Q: The target is a nuclear transport factor 2 family protein from an unclassified Streptomyces.

Target sequence: MRTKRIQNAHNEKIIRHAYQVAEDKDVAGWIAAFTEDGTFTDESIPCTYRGPDELGTTVEVYAKAFPDMHRELLQFYVTGNMVIVQLRLQGTHLGPLELPSGTVPPTGKRMDAPCCDVSELVDGKIKRFDCYAEGSVIAKQLGLA

Starting binder: SEEEERIYPVARQMMRPSSHKVGQRLLELFQEGKISEEEVLRIIEDYRKTSDSSEFYRRRFER

Predicted structure:
């Protein structure tokens, strides 16, 4: 039987590992972090991804657009099955950014934008991962707005 | 320009405000009993600090 403190540390570790596999561009590892019916939603566009092919896209698209993509993790809030993370999305826009609404050619400009990720865990896997990236900051930094 | 018309749908999509959606999601979690009211308020306040609002705070705290 785990104490609440040990359970929170375990849940934080699960999400930190998911960020590490994304950092490593480990698409298979990213997909495996989710439950079978798990979802990722990028609220900045917005788009919900589910299933192995679509979930893999959530890493592949940004890794292509920003080969130096990095997530600077600032603060974790862990309670029950919820893990909420405040972070910064960082990278240099050196590849095409292929979004559902269209493709943005590389601008050469740097992204360094705030983001809040809200994850819900079930049985040690991500059931729901909601990404609240500040798209307006990103668009301005890339010269799109 | 033609380039601007091609990029505008992407820019418009990216300009959607995410900060209101964060707050709405946190309130939803509170109503579902998954986080406390204290946590909602703390996360919102901390998020404002991490959203690179230094210009906002500077204007608010001018002496």
């Amino acid at each position: 039987m785990r104490t609440k403190r040990i359970q929170n540390a375990h849940n934080e570790k699960i999400i930190r590992h998911a960020y590490q596999v994304a950092e490593d561009k480990d698409v298979a590892g990213w997909i495996a972090a989710f439950t079978e019916d798990g979802t990722f939603t990028d609220e900045s566009i917005p788009c919900t991804y589910r299933g192995p092919d679509e979930l893999g896209t959530t890493v592949e698209v940004y890794a292509k657009a920003f080969p130096d993509m990095h997530r600077e993790l600032l603060q974790f809030y862990v309670t029950g099955n919820m893990v909420i993370v405040q972070l910064r999305l960082q990278g240099t826009h050196l590849g095409p950014l292929e979004l559902p609404s269209g493709t943005v050619p590389p601008t050469g400009k740097r992204m360094d934008a705030p983001c809040c990720d809200v994850s819900e865990l079930v049985d040690g896997k991500i059931k729901r991962f909601d990404c609240y990236a500040e798209g307006s900051v990103i668009a301005k930094q890339l010269g799109l707005a | 320009s033609e380039e601007e018309e091609r990029i505008y749908p992407v820019a418009r999509q990216m300009m959607r405000p995410s900060s209101h959606k964060v707050g709405q999601r946190l309130l939803e979690l509170f109503q579902e009993g998954k986080i406390s009211e204290e946590e909602v308020l703390r996360i919102i306040e901390d998020y404002r600090k991490t959203s690179d609002s230094s210009e906002f705070y500077r204007r608010r705290f001018e002496r």

A: All structures and binding outcomes here are predicted, not measured.

Q: True or false: mutating the binder with M14Q, R42W, I43W and D46Y weakens predicted binding.

A: True, so the starting design remains the baseline. Its loop residue M14 nestles against target L99, I138 and A139, while R42, I43 and D46 in helix 3 gather around target Y77. The variant has no reliable placement on the target. Three new aromatics may crowd the Y77 patch, but no mutation is isolated.

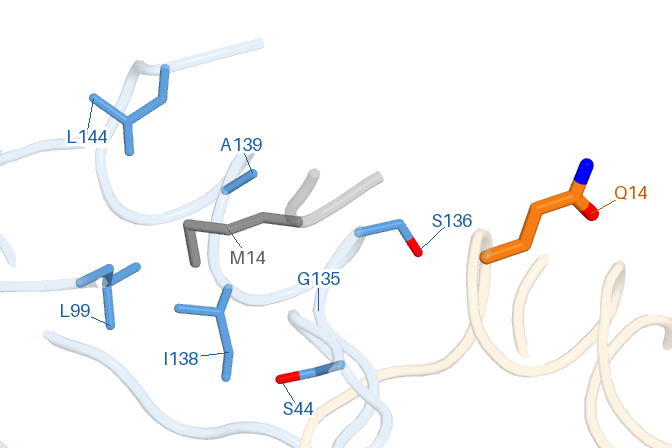
M14Q overlaid on the earlier pose near target L99, I138 and A139, with the old side chain gray, the new orange and target residues blue. Dashes in these pictures mark polar contacts in a single prediction; the discussion ignores those that don't recur across predictions.

Q: Does R16D render the binder less effective in the predictions?

A: No, more effective, and it becomes the baseline. In the loop after helix 1, R16 lies against target P46, whereas D16 only grazes target S136. Binder V10 and M15 also lose contacts, so the contacts leave the gain unexplained.

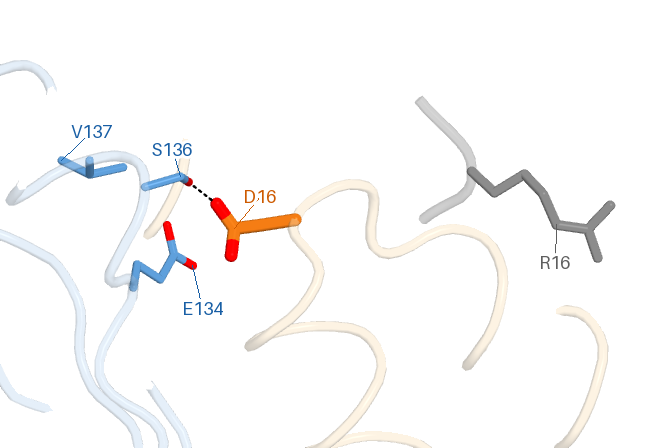
R16D beside target E134, S136 and V137.

Q: Do F30G, E37L, D52S and E62R together favour binding or disfavour it?

A: They are predicted to favour it, and all four join the baseline. None of these positions holds a lasting target contact before or after, and binder E39 loses a hydrogen bond to target T79. Removing acidic side chains might suit a site bearing several glutamates, but that is conjecture.

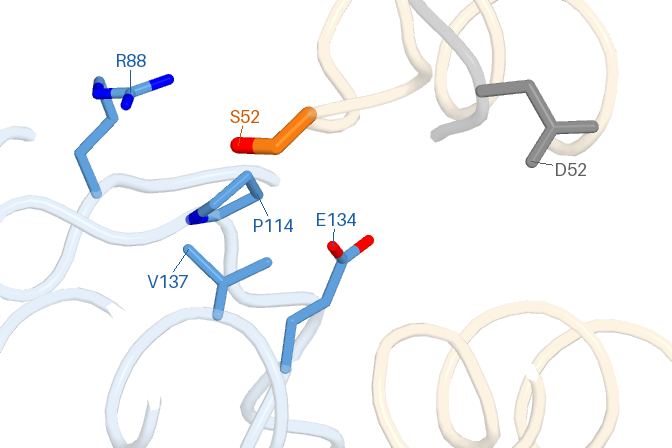
D52S near target R88, P114 and E134.

Q: Is the combination S18K, L26F, R42V and I43F an upgrade?

A: No, a large predicted downgrade, so it is dropped. At the start of helix 2, S18 touches target Y132 and E134 and hydrogen-bonds to the A133 backbone; K18 does none of this. Binder F26 gains contact with target I84 and C116, but V42 leaves Y77, F43 loses the backbone hydrogen bond to target Q86, and the binder shifts. The added bulk may displace polar anchors.

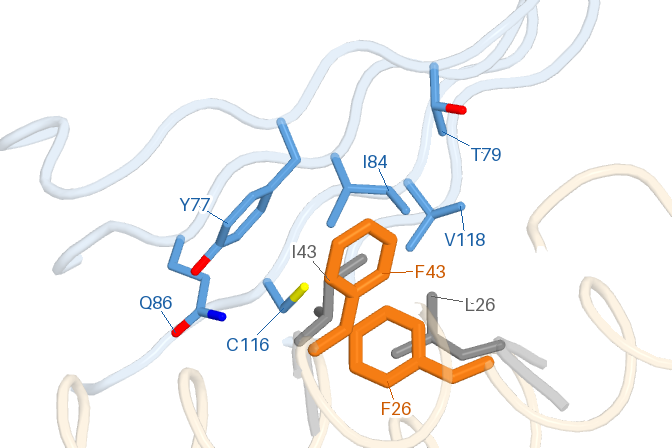
I43F and L26F among target Y77, I84, Q86 and C116.

Q: What would you expect from M14F, D16F, H20R and R60Y?

A: Expect much weaker binding, so the baseline stands. M14 skims target S136, and F14 loses even that. F16 merely brushes target E134, while binder positions 20 and 60 stay off the interface. Removing D16's negative charge from beside E134 might seem helpful, so the contacts do not explain the drop.

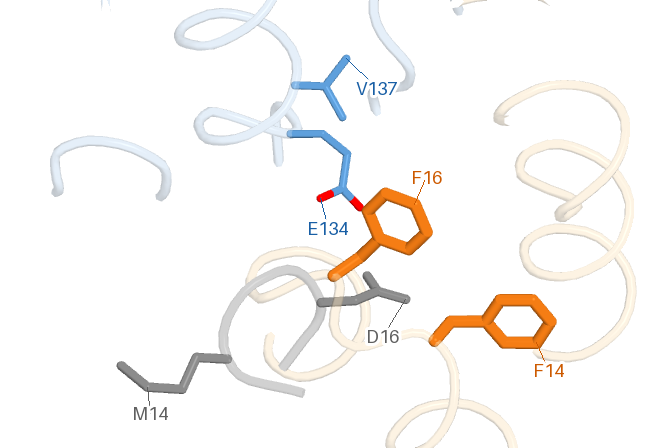
M14F and D16F near target E134 and V137.

Q: Tighter or looser binding after H20R, K21R, E38K and S53G?

A: Tighter, by prediction, and all four are carried forward. In helix 2, R21 keeps the lysine's salt bridge and backbone hydrogen bond with target E43, and its contact with Y132. R20 and K38 make no lasting contact, and G53 lightly touches target E134. The binder shifts: Y47 loses its hydrogen bond to E134, S52 gains one through its backbone, and D16 bonds to the target's G135 backbone. Glycine may help the loop around S52 settle, though credit cannot be divided.

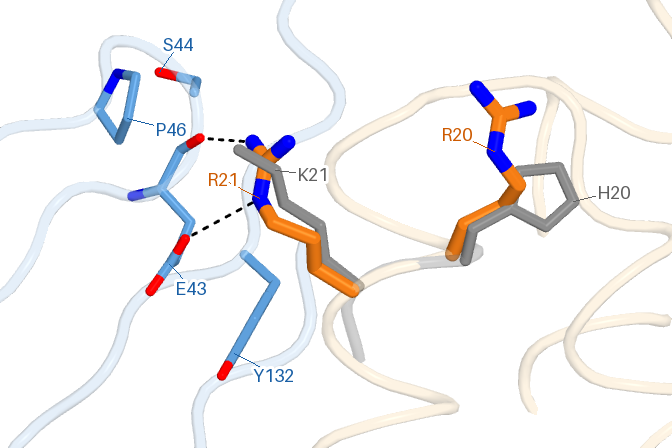
K21R and H20R near target E43, S44, P46 and Y132.

Q: True or false: Y8R, Q13Y, E45R and R60Y make a weaker predicted binder.

A: True, far weaker, and they are discarded. None of the original residues holds the target in the baseline, and only Y60, in helix 4, gains a contact, with target K140. Binder Y47 regains its bond to target E134, while D16 loses its bond to G135. That exchange hardly explains so large a loss.

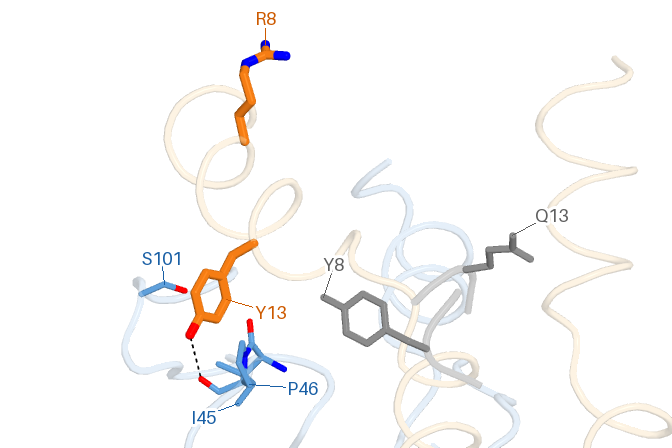
Q13Y and Y8R near target I45, P46 and S101.

Q: Does Y8R alone make the binder less effective?

A: Yes, the prediction is weaker, so Y8 stays. Neither residue at this helix 1 position engages the target, yet the binder moves. Its V10 and A11 gain contacts, while D16 loses target E134 and the backbone hydrogen bonds to G135 and S136. The tyrosine may support that loop indirectly. The milder drop suggests the previous variant's other mutations also cost something.

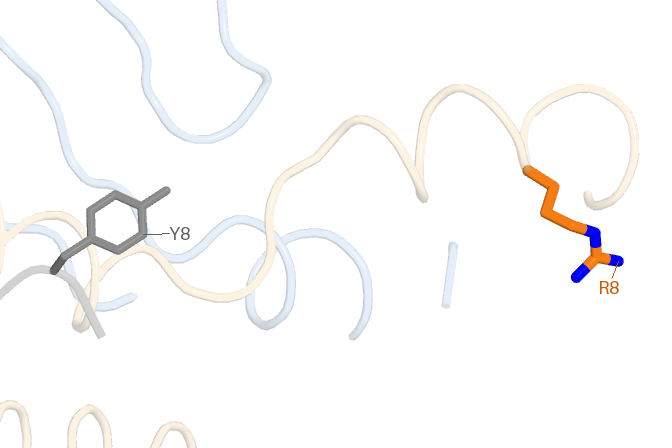
Y8R, with no target residue close enough to draw.

Q: Does A11I favour binding or disfavour it?

A: It favours predicted binding and enters the baseline. Neither side chain has a stable target contact. Elsewhere, binder L26 settles against target I84, and binder R25 loses its salt bridge to target D130. The larger hydrophobic residue in helix 1 may adjust the binder's own packing, but the contacts give no direct explanation.

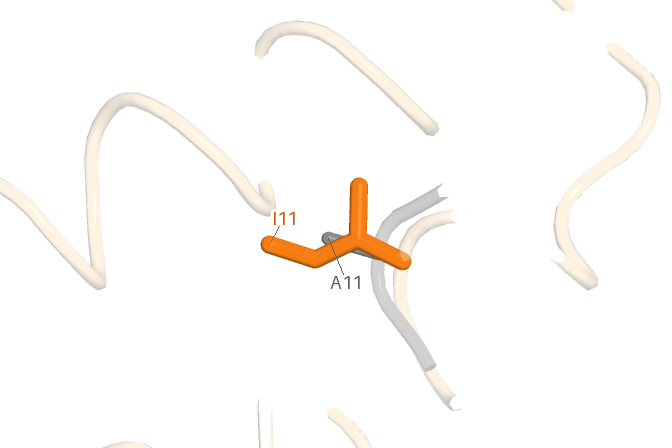
A11I, with no target residue nearby.

Q: Is E2R an upgrade?

A: More of a sidegrade in the prediction, and it is not kept. The charge reversal sits at the start of helix 1, away from the target. Binder S52 loses a hydrogen bond to target E134 at little apparent cost.

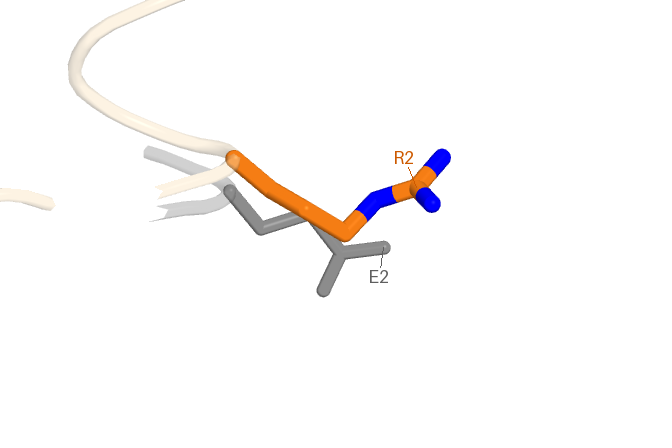
E2R, with no target residue in range.

Q: What would you expect with D16R, R21K, G30L and S52D?

A: Expect far weaker binding, leaving the baseline unchanged. D16 hydrogen-bonds to target S136 and S52 to target E134; both replacements lose contact. K21 keeps the bond to target E43's backbone but not the salt bridge, and position 30 stays off the interface. The binder shifts, and its S18 releases target Y132 and A133. D52 may be repelled by E134, though simple charge matching would not anticipate R16 leaving that glutamate.

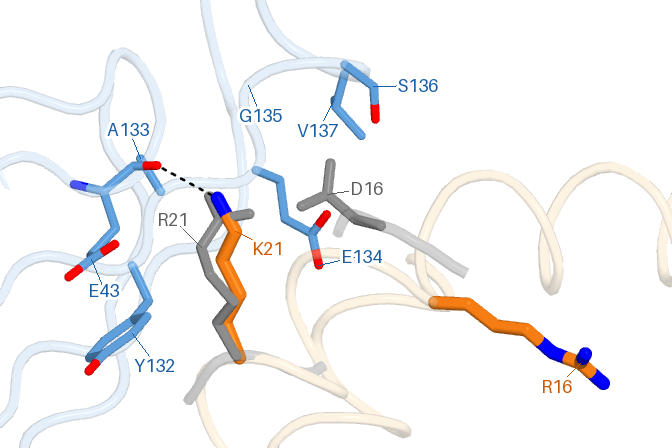
D16R and R21K near target E43, Y132, E134 and S136.

Q: Tighter or looser after S19H, V22F, R25W and I43W?

A: Much looser, as modelled, so none is retained. In the baseline, S19 hydrogen-bonds to target E134, V22 fits against C116 and Y132, R25 rests on Y132, and I43 meets Y77 and I84. The variant finds no trustworthy binding arrangement, perhaps because these rings overfill a close fit. Both variants containing I43W behave this way, but neither tests it alone.

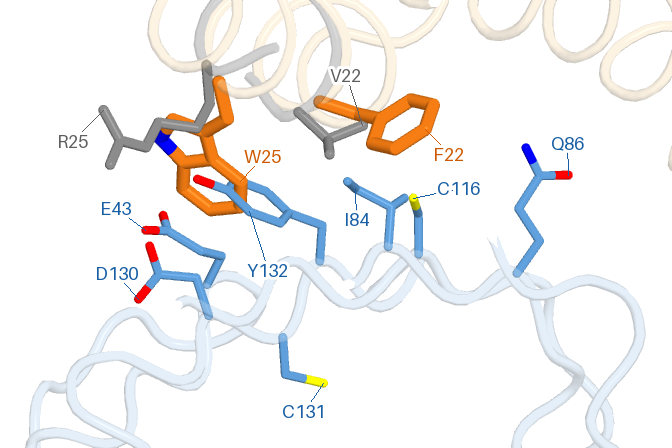
R25W and V22F overlaid on the earlier pose near target C116, D130 and Y132.

Q: True or false: L26Q, I43L, D46E and R62F weaken predicted binding.

A: True, by a wide margin, and the baseline holds. Binder L26 and I43 cover target I84, I43 also meets Y77 and Q86, and D46 hydrogen-bonds to Y77. Their replacements lose all this as the binder shifts; position 62 makes no contact either way. Glutamine is a poor match for a hydrophobic patch, and even the conservative swaps may spoil its geometry.

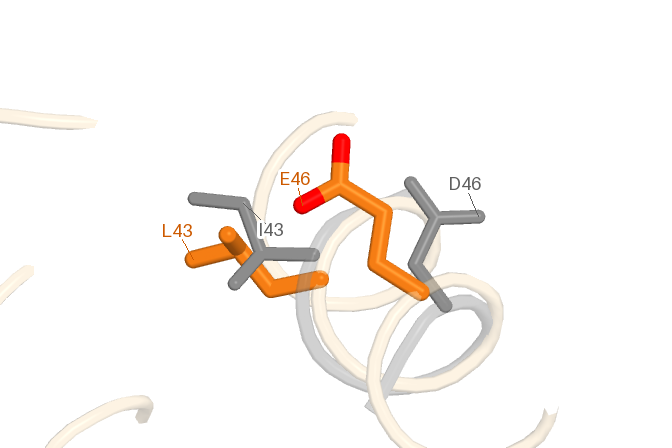
I43L and D46E, with no target residue near enough to show.

Q: Does V10L render the binder less effective?

A: No, about equally effective by prediction, and V10 stays. This helix 1 position touches the target in the starting design but no longer does, which may be why a slightly larger hydrophobe is tolerated.

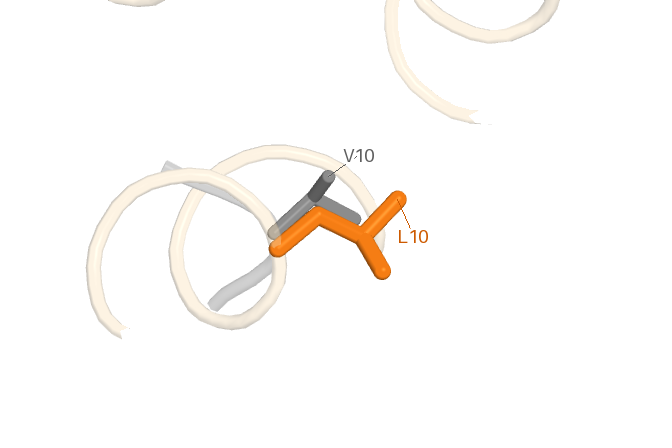
V10L, with no target residue close by.

Q: Do S19A, R21I, V22I and E39S favour binding or disfavour it?

A: They strongly disfavour predicted binding and are set aside. A19 lacks the hydroxyl to bond with target E134, and I21 keeps target Y132 but loses the salt bridge and hydrogen bond with E43. I22 preserves valine's contacts, while S39 gives up a faint touch on target Y77. The lost polar links are the likeliest cause.

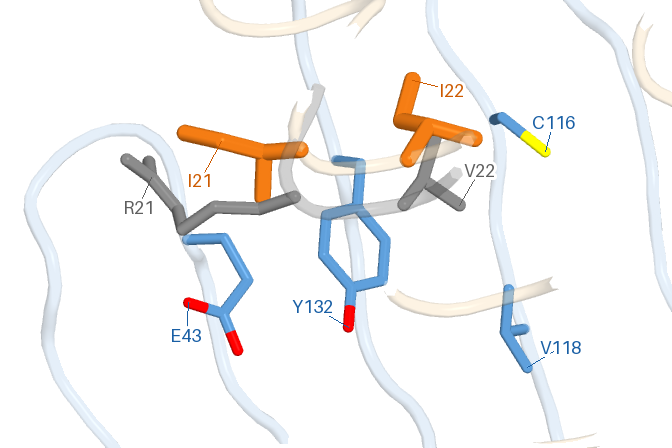
V22I and R21I near target E43, C116, V118 and Y132.

Q: Is S18P an upgrade?

A: No, a steep predicted downgrade, so S18 stays. Serine contacts target Y132 and hydrogen-bonds to the A133 backbone, whereas proline only rests against E134. Binder D16 and S52 lose hydrogen bonds too. Proline has neither a hydroxyl nor a backbone NH to donate, and K18 also misses this bond, suggesting that the position needs a small donor.

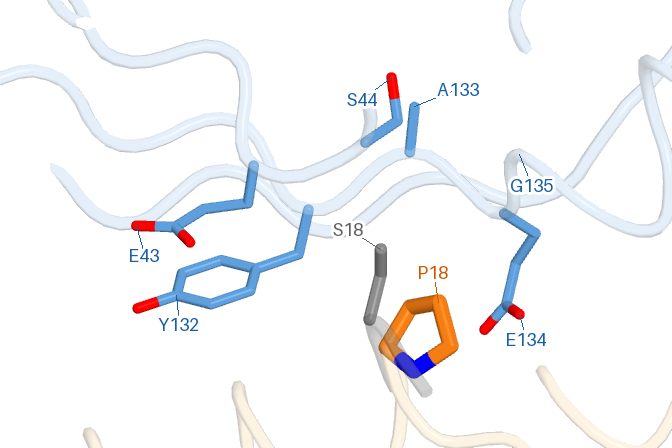
S18P beside target Y132, A133 and E134.

Q: Which design is best overall, and what does this target want?

A: The baseline reached with A11I, which also carries R16D, H20R, K21R, F30G, E37L, E38K, D52S, S53G and E62R. Its predicted binding is far better than the starting design's, with a confidently modelled interface.

Final binder: SEEEERIYPVIRQMMDPSSRRVGQRLLELGQEGKISLKEVLRIIEDYRKTSSGSEFYRRRFRR

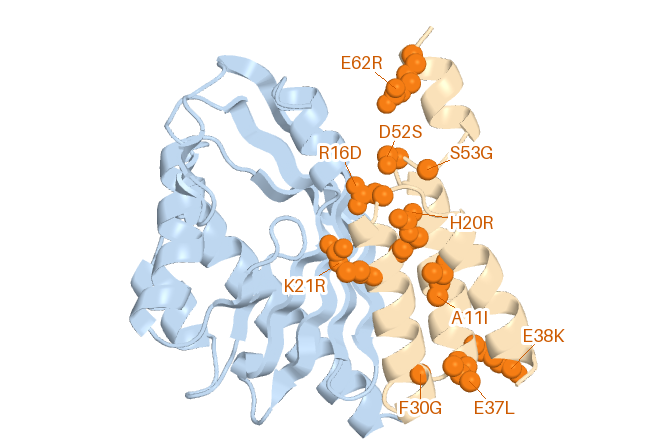
The final complex, with the target pale blue, the binder pale orange and mutated side chains as orange spheres.

The predictions favour small polar binder residues along the target's Y132 to S136 stretch: D16 for S136, S18 for the A133 backbone, and S19 and S52 for E134. They favour a basic residue at binder position 21 facing target E43, with K34 pairing with target E120.

On the target's strands, they favour aliphatic side chains: binder V22 against C116 and Y132, L26 and I43 against I84, and L29 and I35 against M82. Binder D46 hydrogen-bonds to target Y77, and Y47 lies across target Q86 and P114 to C116. Away from the interface, Y8 and I11 are preferred.

Avoid proline at binder position 18 and arginine at 8. The predictions also argue against bulky aromatics at 22, 25 and 43 and against stripping the polar links at 16, 19, 21 and 52, though those warnings rest largely on combined mutations.